# Redesigning a nanobody against a mycobacterial HTH protein

The target is an HTH cro/C1-type domain-containing protein from Mycobacterium.

Target sequence: MAQLEPSHPATTYFAERLQELASTTNVRTHDDSGQVRKMTPLRLQKLLKEQAPDLPVSQTQIYRYYHGEAAPRLDVVWELAHLLGVSPRAFLPE

Starting nanobody, numbered sequentially along the chain: QVQLQESGGGLVAAGGSLRLSCAASGNTSSIQTYGWYRQAPGKERELVASININDYTRYADSVKGRFTISRDNAKNTVYLAMASLKPEDTAVYYCAASDWVIFSRYYGSESYYEYWGQGTQVTVSS

Predicted complex (target, then binder):
């Protein structure tokens, strides 16, 4: 039977930073008004599709990035960084 | 409810430097983005620089390398350090703030900023 491979430390670091930034950053969509909402993988996927509609990232993929189960491509990293108002470097260890 | 007050404008010779300040008062803990806008005579108001709670900065191409935005949370103050000033930098400069991190696609859009100062005149002479 296949074994799950351990996540690479970079993938784990990405997920931890994504969760941290999502918890502290109030990102407004066009139809949000007046209230801070908890950032969830579902909300993050919705925001990403609004910002970069040509980047086909499913809710399942965002969930996996959020929980350190898969590493995103560089174009996804770039779009997530700009969505959350940070440099892409925020997702790499120093 | 947030109030913004600019200071530090004035007349300066071309090639000179000036530092604008924007003091925020009221419910300042809700602010997630500050921006500096400017409006030159006969032109539309444009974003000059912005900084958010994650200290991510953006600059208009026309000021990159010459202007620096920064903030001091302890003083609830945002600064615009302007160097190598040119006559085309002459404008009224406005401080603006938002309770939100501005979506990257819309970072220059005034409609995303809820709070505005009265403006301070910067005049750069030859």
């Amino acid at each position: 039977m296949a074994q799950l491979e351990p996540s690479h430390p970079a993938t784990t670091y990405f997920a931890e930073r994504l969760q941290e930034l999502a918890s502290t950053t109030n990102v407004r969509t066009h139809d949000d008004s007046g209230q801070v909402r908890k950032m969830t993988p579902l909300r993050l996927q919705k925001l990403l599709k609004e910002q970069a509609p040509d980047l086909p990232v499913s809710q399942t993929q965002i969930y996996r990035y959020y929980h350190g189960e898969a590493a995103p491509r560089l174009d996804v990293v770039w779009e997530l960084a700009h969505l959350l108002g940070v440099s892409p470097r925020a997702f790499l260890p120093e | 409810q947030v109030q913004l007050q600019e200071s530090g404008g004035g007349l300066v010779a071309a090639g000179g430097s000036l530092r604008l300040s924007c003091a925020a008062s009221g419910n300042t803990s809700s602010i997630q983005t500050y921006g500096w806008y400017r409006q030159a005579p006969g032109k539309e108001r444009e974003l000059v620089a912005s900084i958010n709670i994650n200290d991510y900065t953006r600059y208009a191409d026309s000021v990159k390398g010459r202007f620096t935005i920064s903030r001091d949370n302890a003083k609830n103050t945002v600064y615009l350090a302007m160097a190598s000033l040119k006559p085309e930098d002459t404008a009224v400069y406005y401080c603006a703030a938002s309770d939100w991190v501005i979506f990257s696609r819309y970072y220059g859009s005034e409609s995303y900023y809820e709070y505005w100062g009265q403006g301070t005149q910067v005049t750069v002479s030859s």

All structures and changes in binding described here are computed predictions, not measurements.

## 1. Positions 53 and 100

With isoleucine 53 changed to lysine and tryptophan 100 to alanine, the nanobody is predicted to bind much more tightly. In CDR2, Ile53 only grazes the target's Thr24, whereas lysine hydrogen-bonds to its side chain and backbone. In CDR3, alanine keeps tryptophan's contacts with target Val27 and Val36 and gives up the rest, while the binder's Tyr112 gains hydrogen bonds to target Arg28 and His30. Either substitution could be responsible, and both enter the baseline, the best design so far.

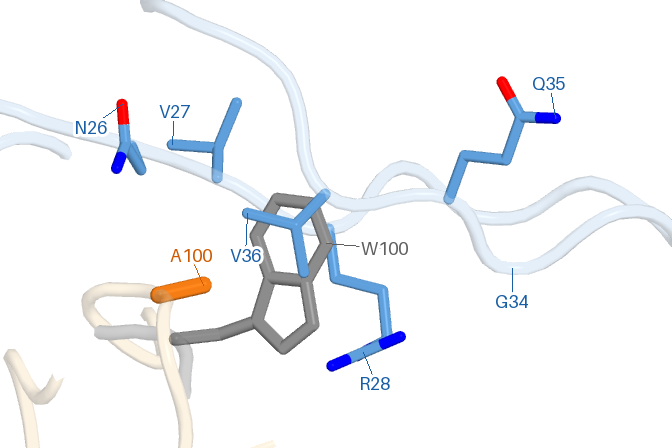
Tryptophan 100 (gray) to alanine (orange), with target residues including Asn26, Val27 and Val36 in blue. Only one of the repeated predictions is pictured each time, with dashes for its possible hydrogen bonds; the text follows the consensus of the predictions, so the two can differ.

## 2. Positions 53 and 105

Changing lysine 53 to proline and arginine 105 to serine gives a mutant predicted to bind far more weakly. Proline has no hydrogen-bond donor, and the bonds to target Thr24 disappear. Ser105 in CDR3 gains one to target Glu50, apparently too little to compensate. The baseline stays.

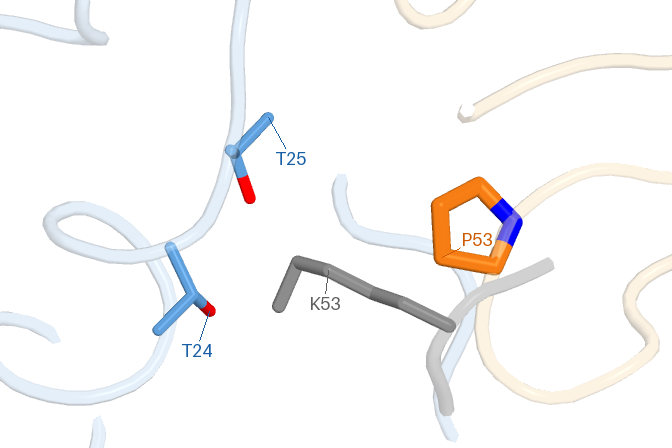
Lysine 53 to proline, beside target Thr24 and Thr25.

## 3. Positions 54, 104 and 112

This mutant takes asparagine 54 to glycine, serine 104 to aspartate and tyrosine 112 to valine, and is predicted to bind much more weakly. Gly54 bonds to the target's Gly85 backbone but has no side chain to cover Val86. Asp104 loses serine's hydrogen bond to target Gln51, and Val112 loses tyrosine's to His30. With losses so scattered, no single cause stands out. None of the substitutions is kept.

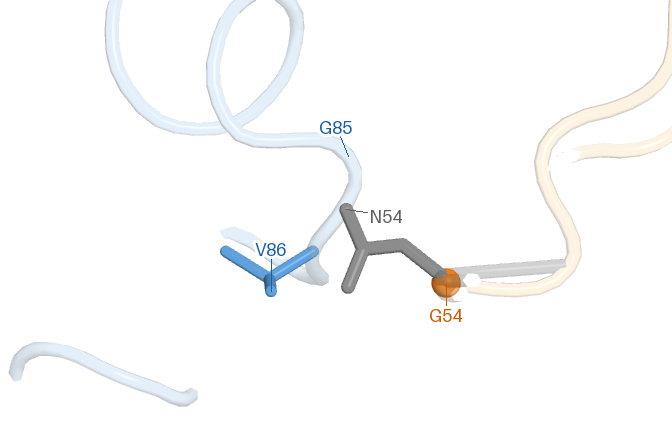
Asparagine 54 to glycine near target Gly85 and Val86, with the old binder laid onto the new pose.

## 4. Positions 53 and 106

Weaker binding is predicted for lysine 53 to valine with tyrosine 106 to phenylalanine. Short, nonpolar valine loses hold of target Thr24, and Phe106 in CDR3 no longer rests against target His30. As with proline, removing the lysine's hydrogen bonds is a plausible cost. The baseline is unchanged.

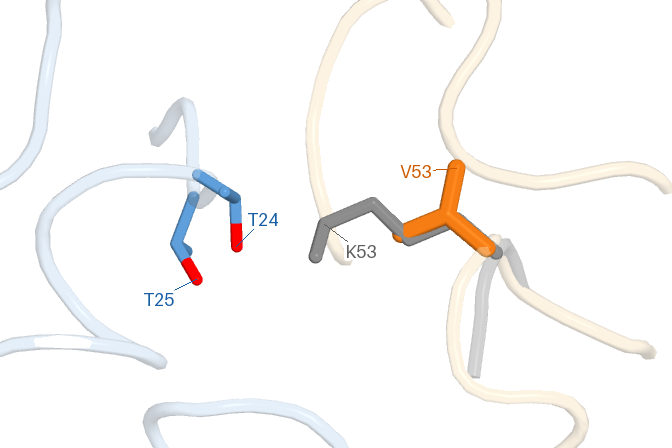
Lysine 53 to valine, near target Thr24 and Thr25.

## 5. Positions 56 and 98

When tyrosine 56 becomes tryptophan and serine 98 becomes lysine, the mutant is predicted to bind far more weakly. It cannot be placed reliably on the target, so its contacts offer no explanation. In the baseline, which stays, Tyr56 of CDR2 hydrogen-bonds to target His82 and lies along the Gly85–Ser87 loop. A larger ring may fit badly there, or Lys98 may be repelled by the target's nearby Arg28.

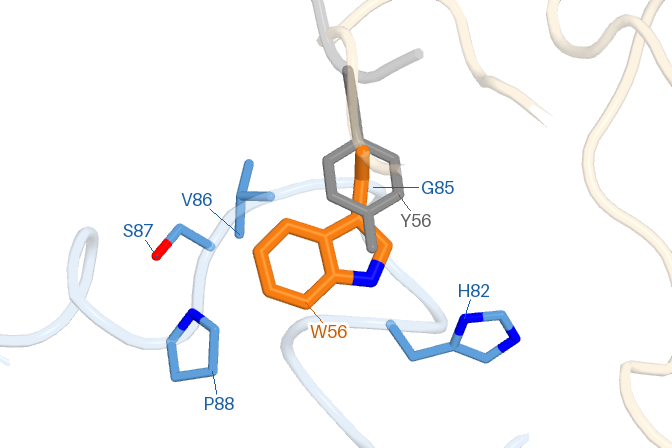
Tyrosine 56 to tryptophan, with target His82 and Gly85 through Pro88.

## 6. Positions 52, 56 and 112

Asparagine 52 to tryptophan, tyrosine 56 to serine and tyrosine 112 to leucine together are predicted to weaken binding greatly. Again the binding geometry is uncertain. The original side chains hydrogen-bond to target Gly85, His82 and His30 respectively, so several attachments are disturbed at once. The mutant is discarded.

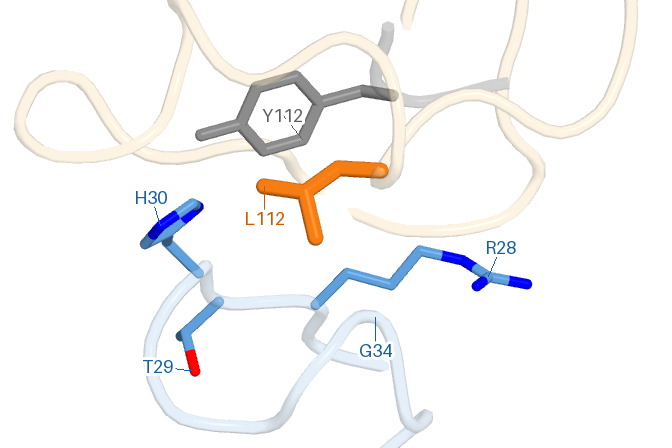
Tyrosine 112 to leucine, with target Arg28, Thr29, His30 and Gly34.

## 7. Positions 99 and 106

Predicted binding is essentially unchanged by aspartate 99 to glycine with tyrosine 106 to phenylalanine. Gly99 trades marginal contacts for a backbone hydrogen bond to target Asn26, and the binder's Arg105 gains a salt bridge to target Glu50. Phe106 keeps its contact with target His30 this time, suggesting that the hydroxyl is dispensable and that Val53 was the greater burden in mutant 4. The baseline is retained.

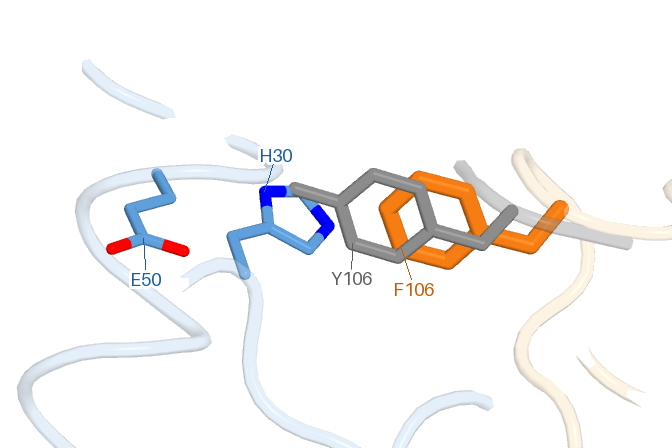
Tyrosine 106 to phenylalanine, with target His30 and Glu50.

## 8. Positions 54, 58 and 103

A mutant combining asparagine 54 to proline, arginine 58 to phenylalanine and phenylalanine 103 to leucine is predicted to bind much more weakly. Pro54 loses the hydrogen bond to target Gly85 and only brushes Val86. Phe58 gives up a faint contact with target His82. Leu103 stays among hydrophobic target residues, exchanging Leu47 for Val27 while keeping Leu83. The clearest loss is at position 54, though it is not isolated. Nothing carries forward.

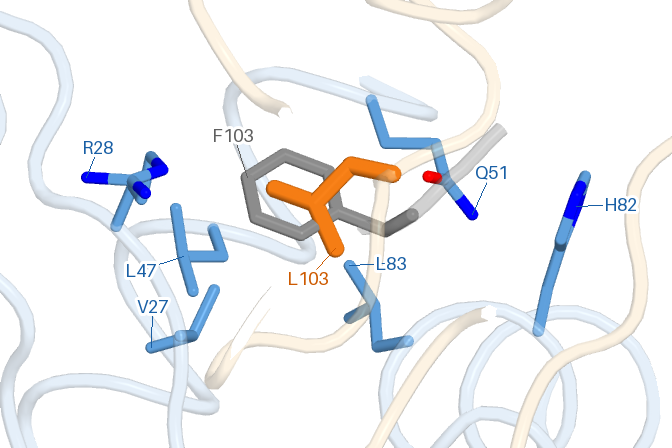
Phenylalanine 103 to leucine, among target Val27, Leu47 and Leu83.

## 9. Positions 101 and 114

With valine 101 to isoleucine and glutamate 114 to aspartate, both in CDR3, the mutant is predicted to bind more tightly. Ile101 still lies against target Thr25 and pairs its backbone with that of Asn26. The shorter Asp114 keeps the salt bridge to target Arg28 but no longer nestles against it. These contacts do not explain the gain. Both substitutions join the baseline.

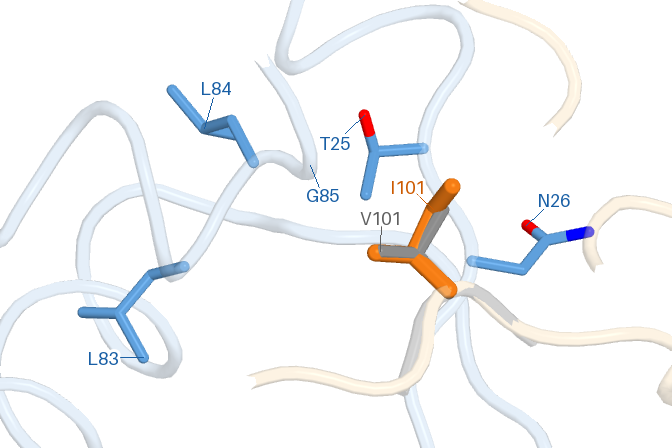
Valine 101 to isoleucine, with target Thr25, Asn26 and Leu83 through Gly85.

## 10. Positions 104 and 105

Serine 104 to proline and arginine 105 to lysine yield tighter predicted binding. Both old side chains make only glancing contacts in the current baseline. Now Pro104 sits against target His82 and Lys105 against Gln51, bringing CDR3 into closer contact with the target's helices. Proline may also stiffen the loop in a useful shape. The pair is adopted.

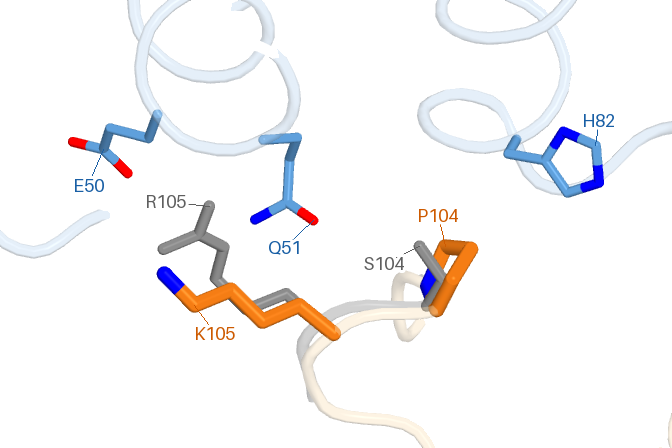
Serine 104 to proline and arginine 105 to lysine, with target Glu50, Gln51 and His82.

## 11. Positions 54 and 103

Changing asparagine 54 to valine and phenylalanine 103 to leucine is predicted to make binding far weaker. Valine's side chain cannot reproduce the hydrogen bonds to the target's Leu84 and Gly85 backbone. Neighboring Lys53 and Tyr56 also lose their bonds to target Thr24 and His82, as though CDR2 were unsettled as a whole. Leu103 gains target Val27, keeps Leu47 and leaves Gln51 and Leu83. The baseline stands.

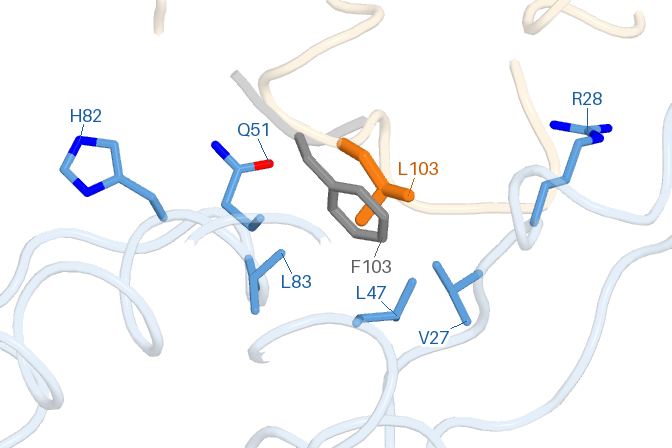
Phenylalanine 103 to leucine, with target Val27, Leu47, Gln51 and Leu83.

## 12. Positions 52, 103 and 112

The mutant with asparagine 52 to threonine, phenylalanine 103 to leucine and tyrosine 112 to serine is predicted to bind more tightly. Thr52 preserves the hydrogen bond to target Gly85 and adds close contact with it. Leu103 touches target Val27 and Leu47, and Ser112 keeps the backbone bond to Arg28 without a ring lying against it. The binder's Ile101 now reaches target Leu84 and Gly85.

All three substitutions enter the baseline. Leucine is evidently acceptable at 103, which points toward replacing Asn54 as the problem in mutants 8 and 11. Yet Asn54 loses its hydrogen bonds here, so its shape may matter more than those bonds.

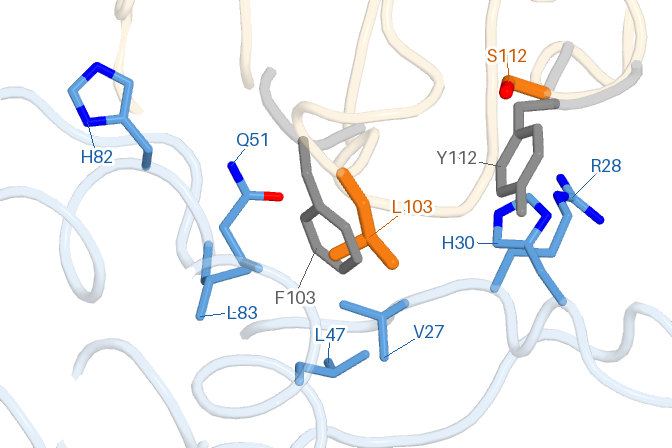
Phenylalanine 103 to leucine and tyrosine 112 to serine, with target Val27, Arg28, His30 and Leu47.

## 13. Positions 56 and 101

Much weaker binding is predicted for tyrosine 56 to threonine with isoleucine 101 to phenylalanine. Thr56 bonds to target Gly85 but loses tyrosine's contacts with His82, Val86 and Ser87, probably for lack of reach. Phe101 keeps its backbone pairing with target Asn26, but both it and the binder's Thr52 lose Gly85. Neither substitution is kept.

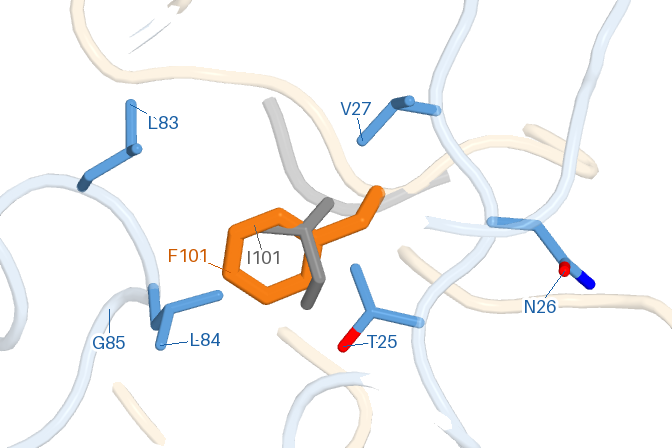
Isoleucine 101 to phenylalanine, with target Thr25, Asn26, Leu84 and Gly85.

## 14. Positions 103, 104 and 114

Leucine 103 to tyrosine, proline 104 to arginine and aspartate 114 to leucine produce a mutant predicted to bind more weakly. Tyr103 hydrogen-bonds to target Glu50, and Arg104 bonds to Gln51 and forms a salt bridge with Glu79. However, they lose contact with target Val27 and His82, and uncharged Leu114 forfeits the salt bridge to Arg28, which the binder's Asp99 takes up. The new polar contacts, which must compete with water, apparently do not repay these losses. The baseline holds.

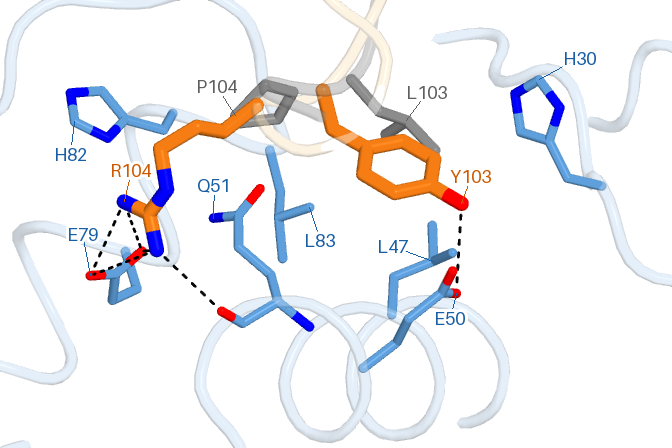
Leucine 103 to tyrosine and proline 104 to arginine, with target Leu47, Glu50, Gln51, Glu79 and His82.

## 15. Positions 101 and 114

With isoleucine 101 to leucine and aspartate 114 to proline, the mutant is predicted to bind far more weakly. Leu101 keeps most of isoleucine's contacts but loses target Gly85. Pro114 cannot form the salt bridge to target Arg28, and Asp99 again steps in. The altered branching at 101, the lost charge or proline's constraint on the backbone could each contribute. The mutant is set aside.

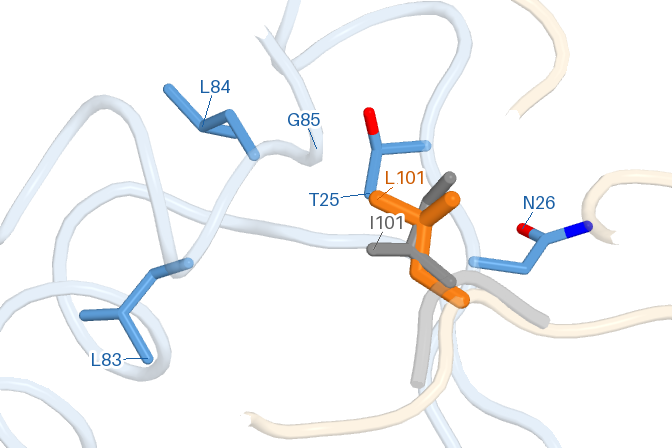
Isoleucine 101 to leucine, with target Thr25, Asn26, Leu84 and Gly85.

## 16. Positions 104 and 107

Proline 104 to alanine with tyrosine 107 to glutamate is predicted to weaken binding. Alanine loses the contacts that proline makes with target Gln51 and His82, and Glu107 loses tyrosine's light touch on His82. This is consistent with proline's ring filling useful space between the target's helices. The baseline remains.

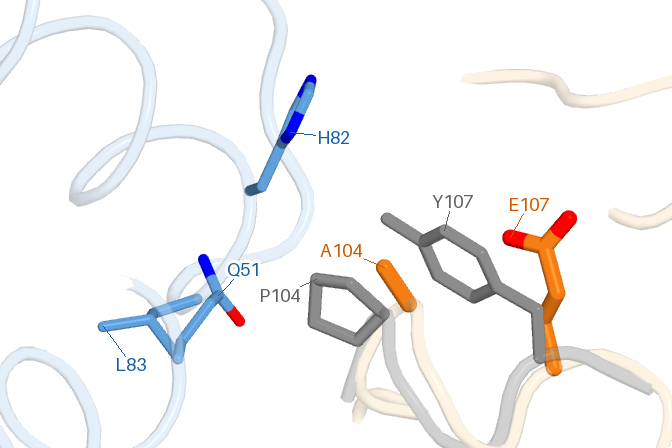
Proline 104 to alanine and tyrosine 107 to glutamate, with target Gln51, His82 and Leu83.

## 17. Positions 52 and 112

After threonine 52 to methionine and serine 112 to alanine, the nanobody is predicted to bind more weakly. Methionine still touches target Gly85 but has no hydroxyl to bond to its backbone. Ala112 keeps the hydrogen bond to target Arg28, which comes from the binder's main chain. Position 52 therefore seems the likelier cause. Both substitutions are dropped.

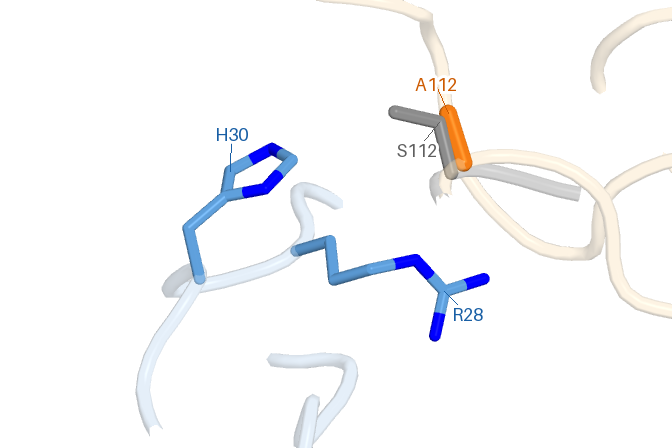
Serine 112 to alanine, beside target Arg28 and His30.

## 18. Positions 103 and 106

Returning leucine 103 to phenylalanine while changing tyrosine 106 to aspartate gives weaker predicted binding. Phe103 adds contacts with target Gln51 and Leu83, although the binder's Pro104 loses Gln51. Asp106 leaves target His30. Since phenylalanine at 106 was tolerated in mutant 7, losing the aromatic ring may be what matters, but Phe103 could share the cost. The baseline is kept.

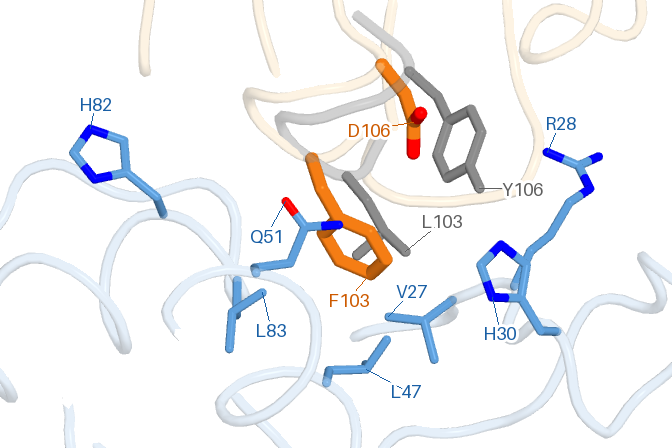
Leucine 103 to phenylalanine and tyrosine 106 to aspartate, with target Val27, His30, Leu47, Gln51 and Leu83.

## The resulting nanobody

The best design is mutant 12, which accumulates the substitutions of mutants 1, 9, 10 and 12. It has a confidently modelled interface and is predicted to bind much more tightly than the starting nanobody.

Final sequence: QVQLQESGGGLVAAGGSLRLSCAASGNTSSIQTYGWYRQAPGKERELVASITKNDYTRYADSVKGRFTISRDNAKNTVYLAMASLKPEDTAVYYCAASDAIILPKYYGSESSYDYWGQGTQVTVSS

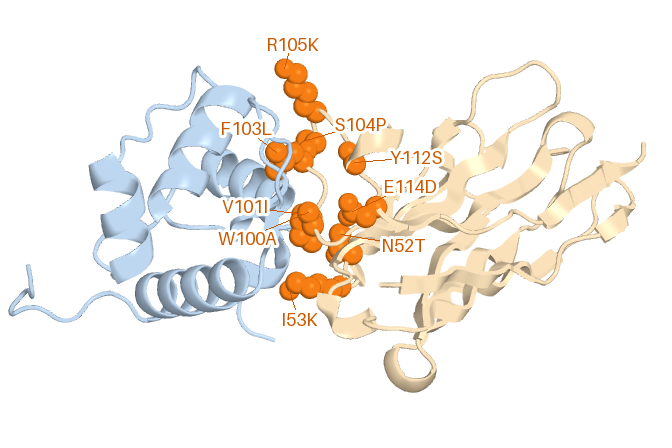
The final complex, with the target in pale blue, the binder in pale orange and side chains that differ from the start as orange spheres.

## What this target wants from a binder

Every mutant combines substitutions, so preferences at single positions are inferences. In CDR2, the predictions favor a small hydrogen-bonding residue at 52 for target Gly85, lysine at 53 for Thr24, asparagine at 54 against Val86, and tyrosine at 56 spanning His82 and the Gly85–Ser87 loop. In CDR1, the unaltered Gln32 bonds to the target's Thr24 and Asn26 backbone.

In CDR3, they favor compact hydrophobic residues: alanine at 100 against target Val27 and Val36, isoleucine at 101 between Thr25 and Leu84 with its backbone paired to Asn26, leucine at 103 against Val27 and Leu47, and proline at 104 against Gln51 and His82. An aromatic ring at 106 suits target His30. Target Arg28 is held by an acidic side chain at 114 and by the backbone at 112, where a small residue suffices.

The predictions argue against replacing Lys53, Asn54 or Tyr56, reshaping Ile101, removing the charge at 114, or trading snug nonpolar contacts at 103 and 104 for larger polar side chains.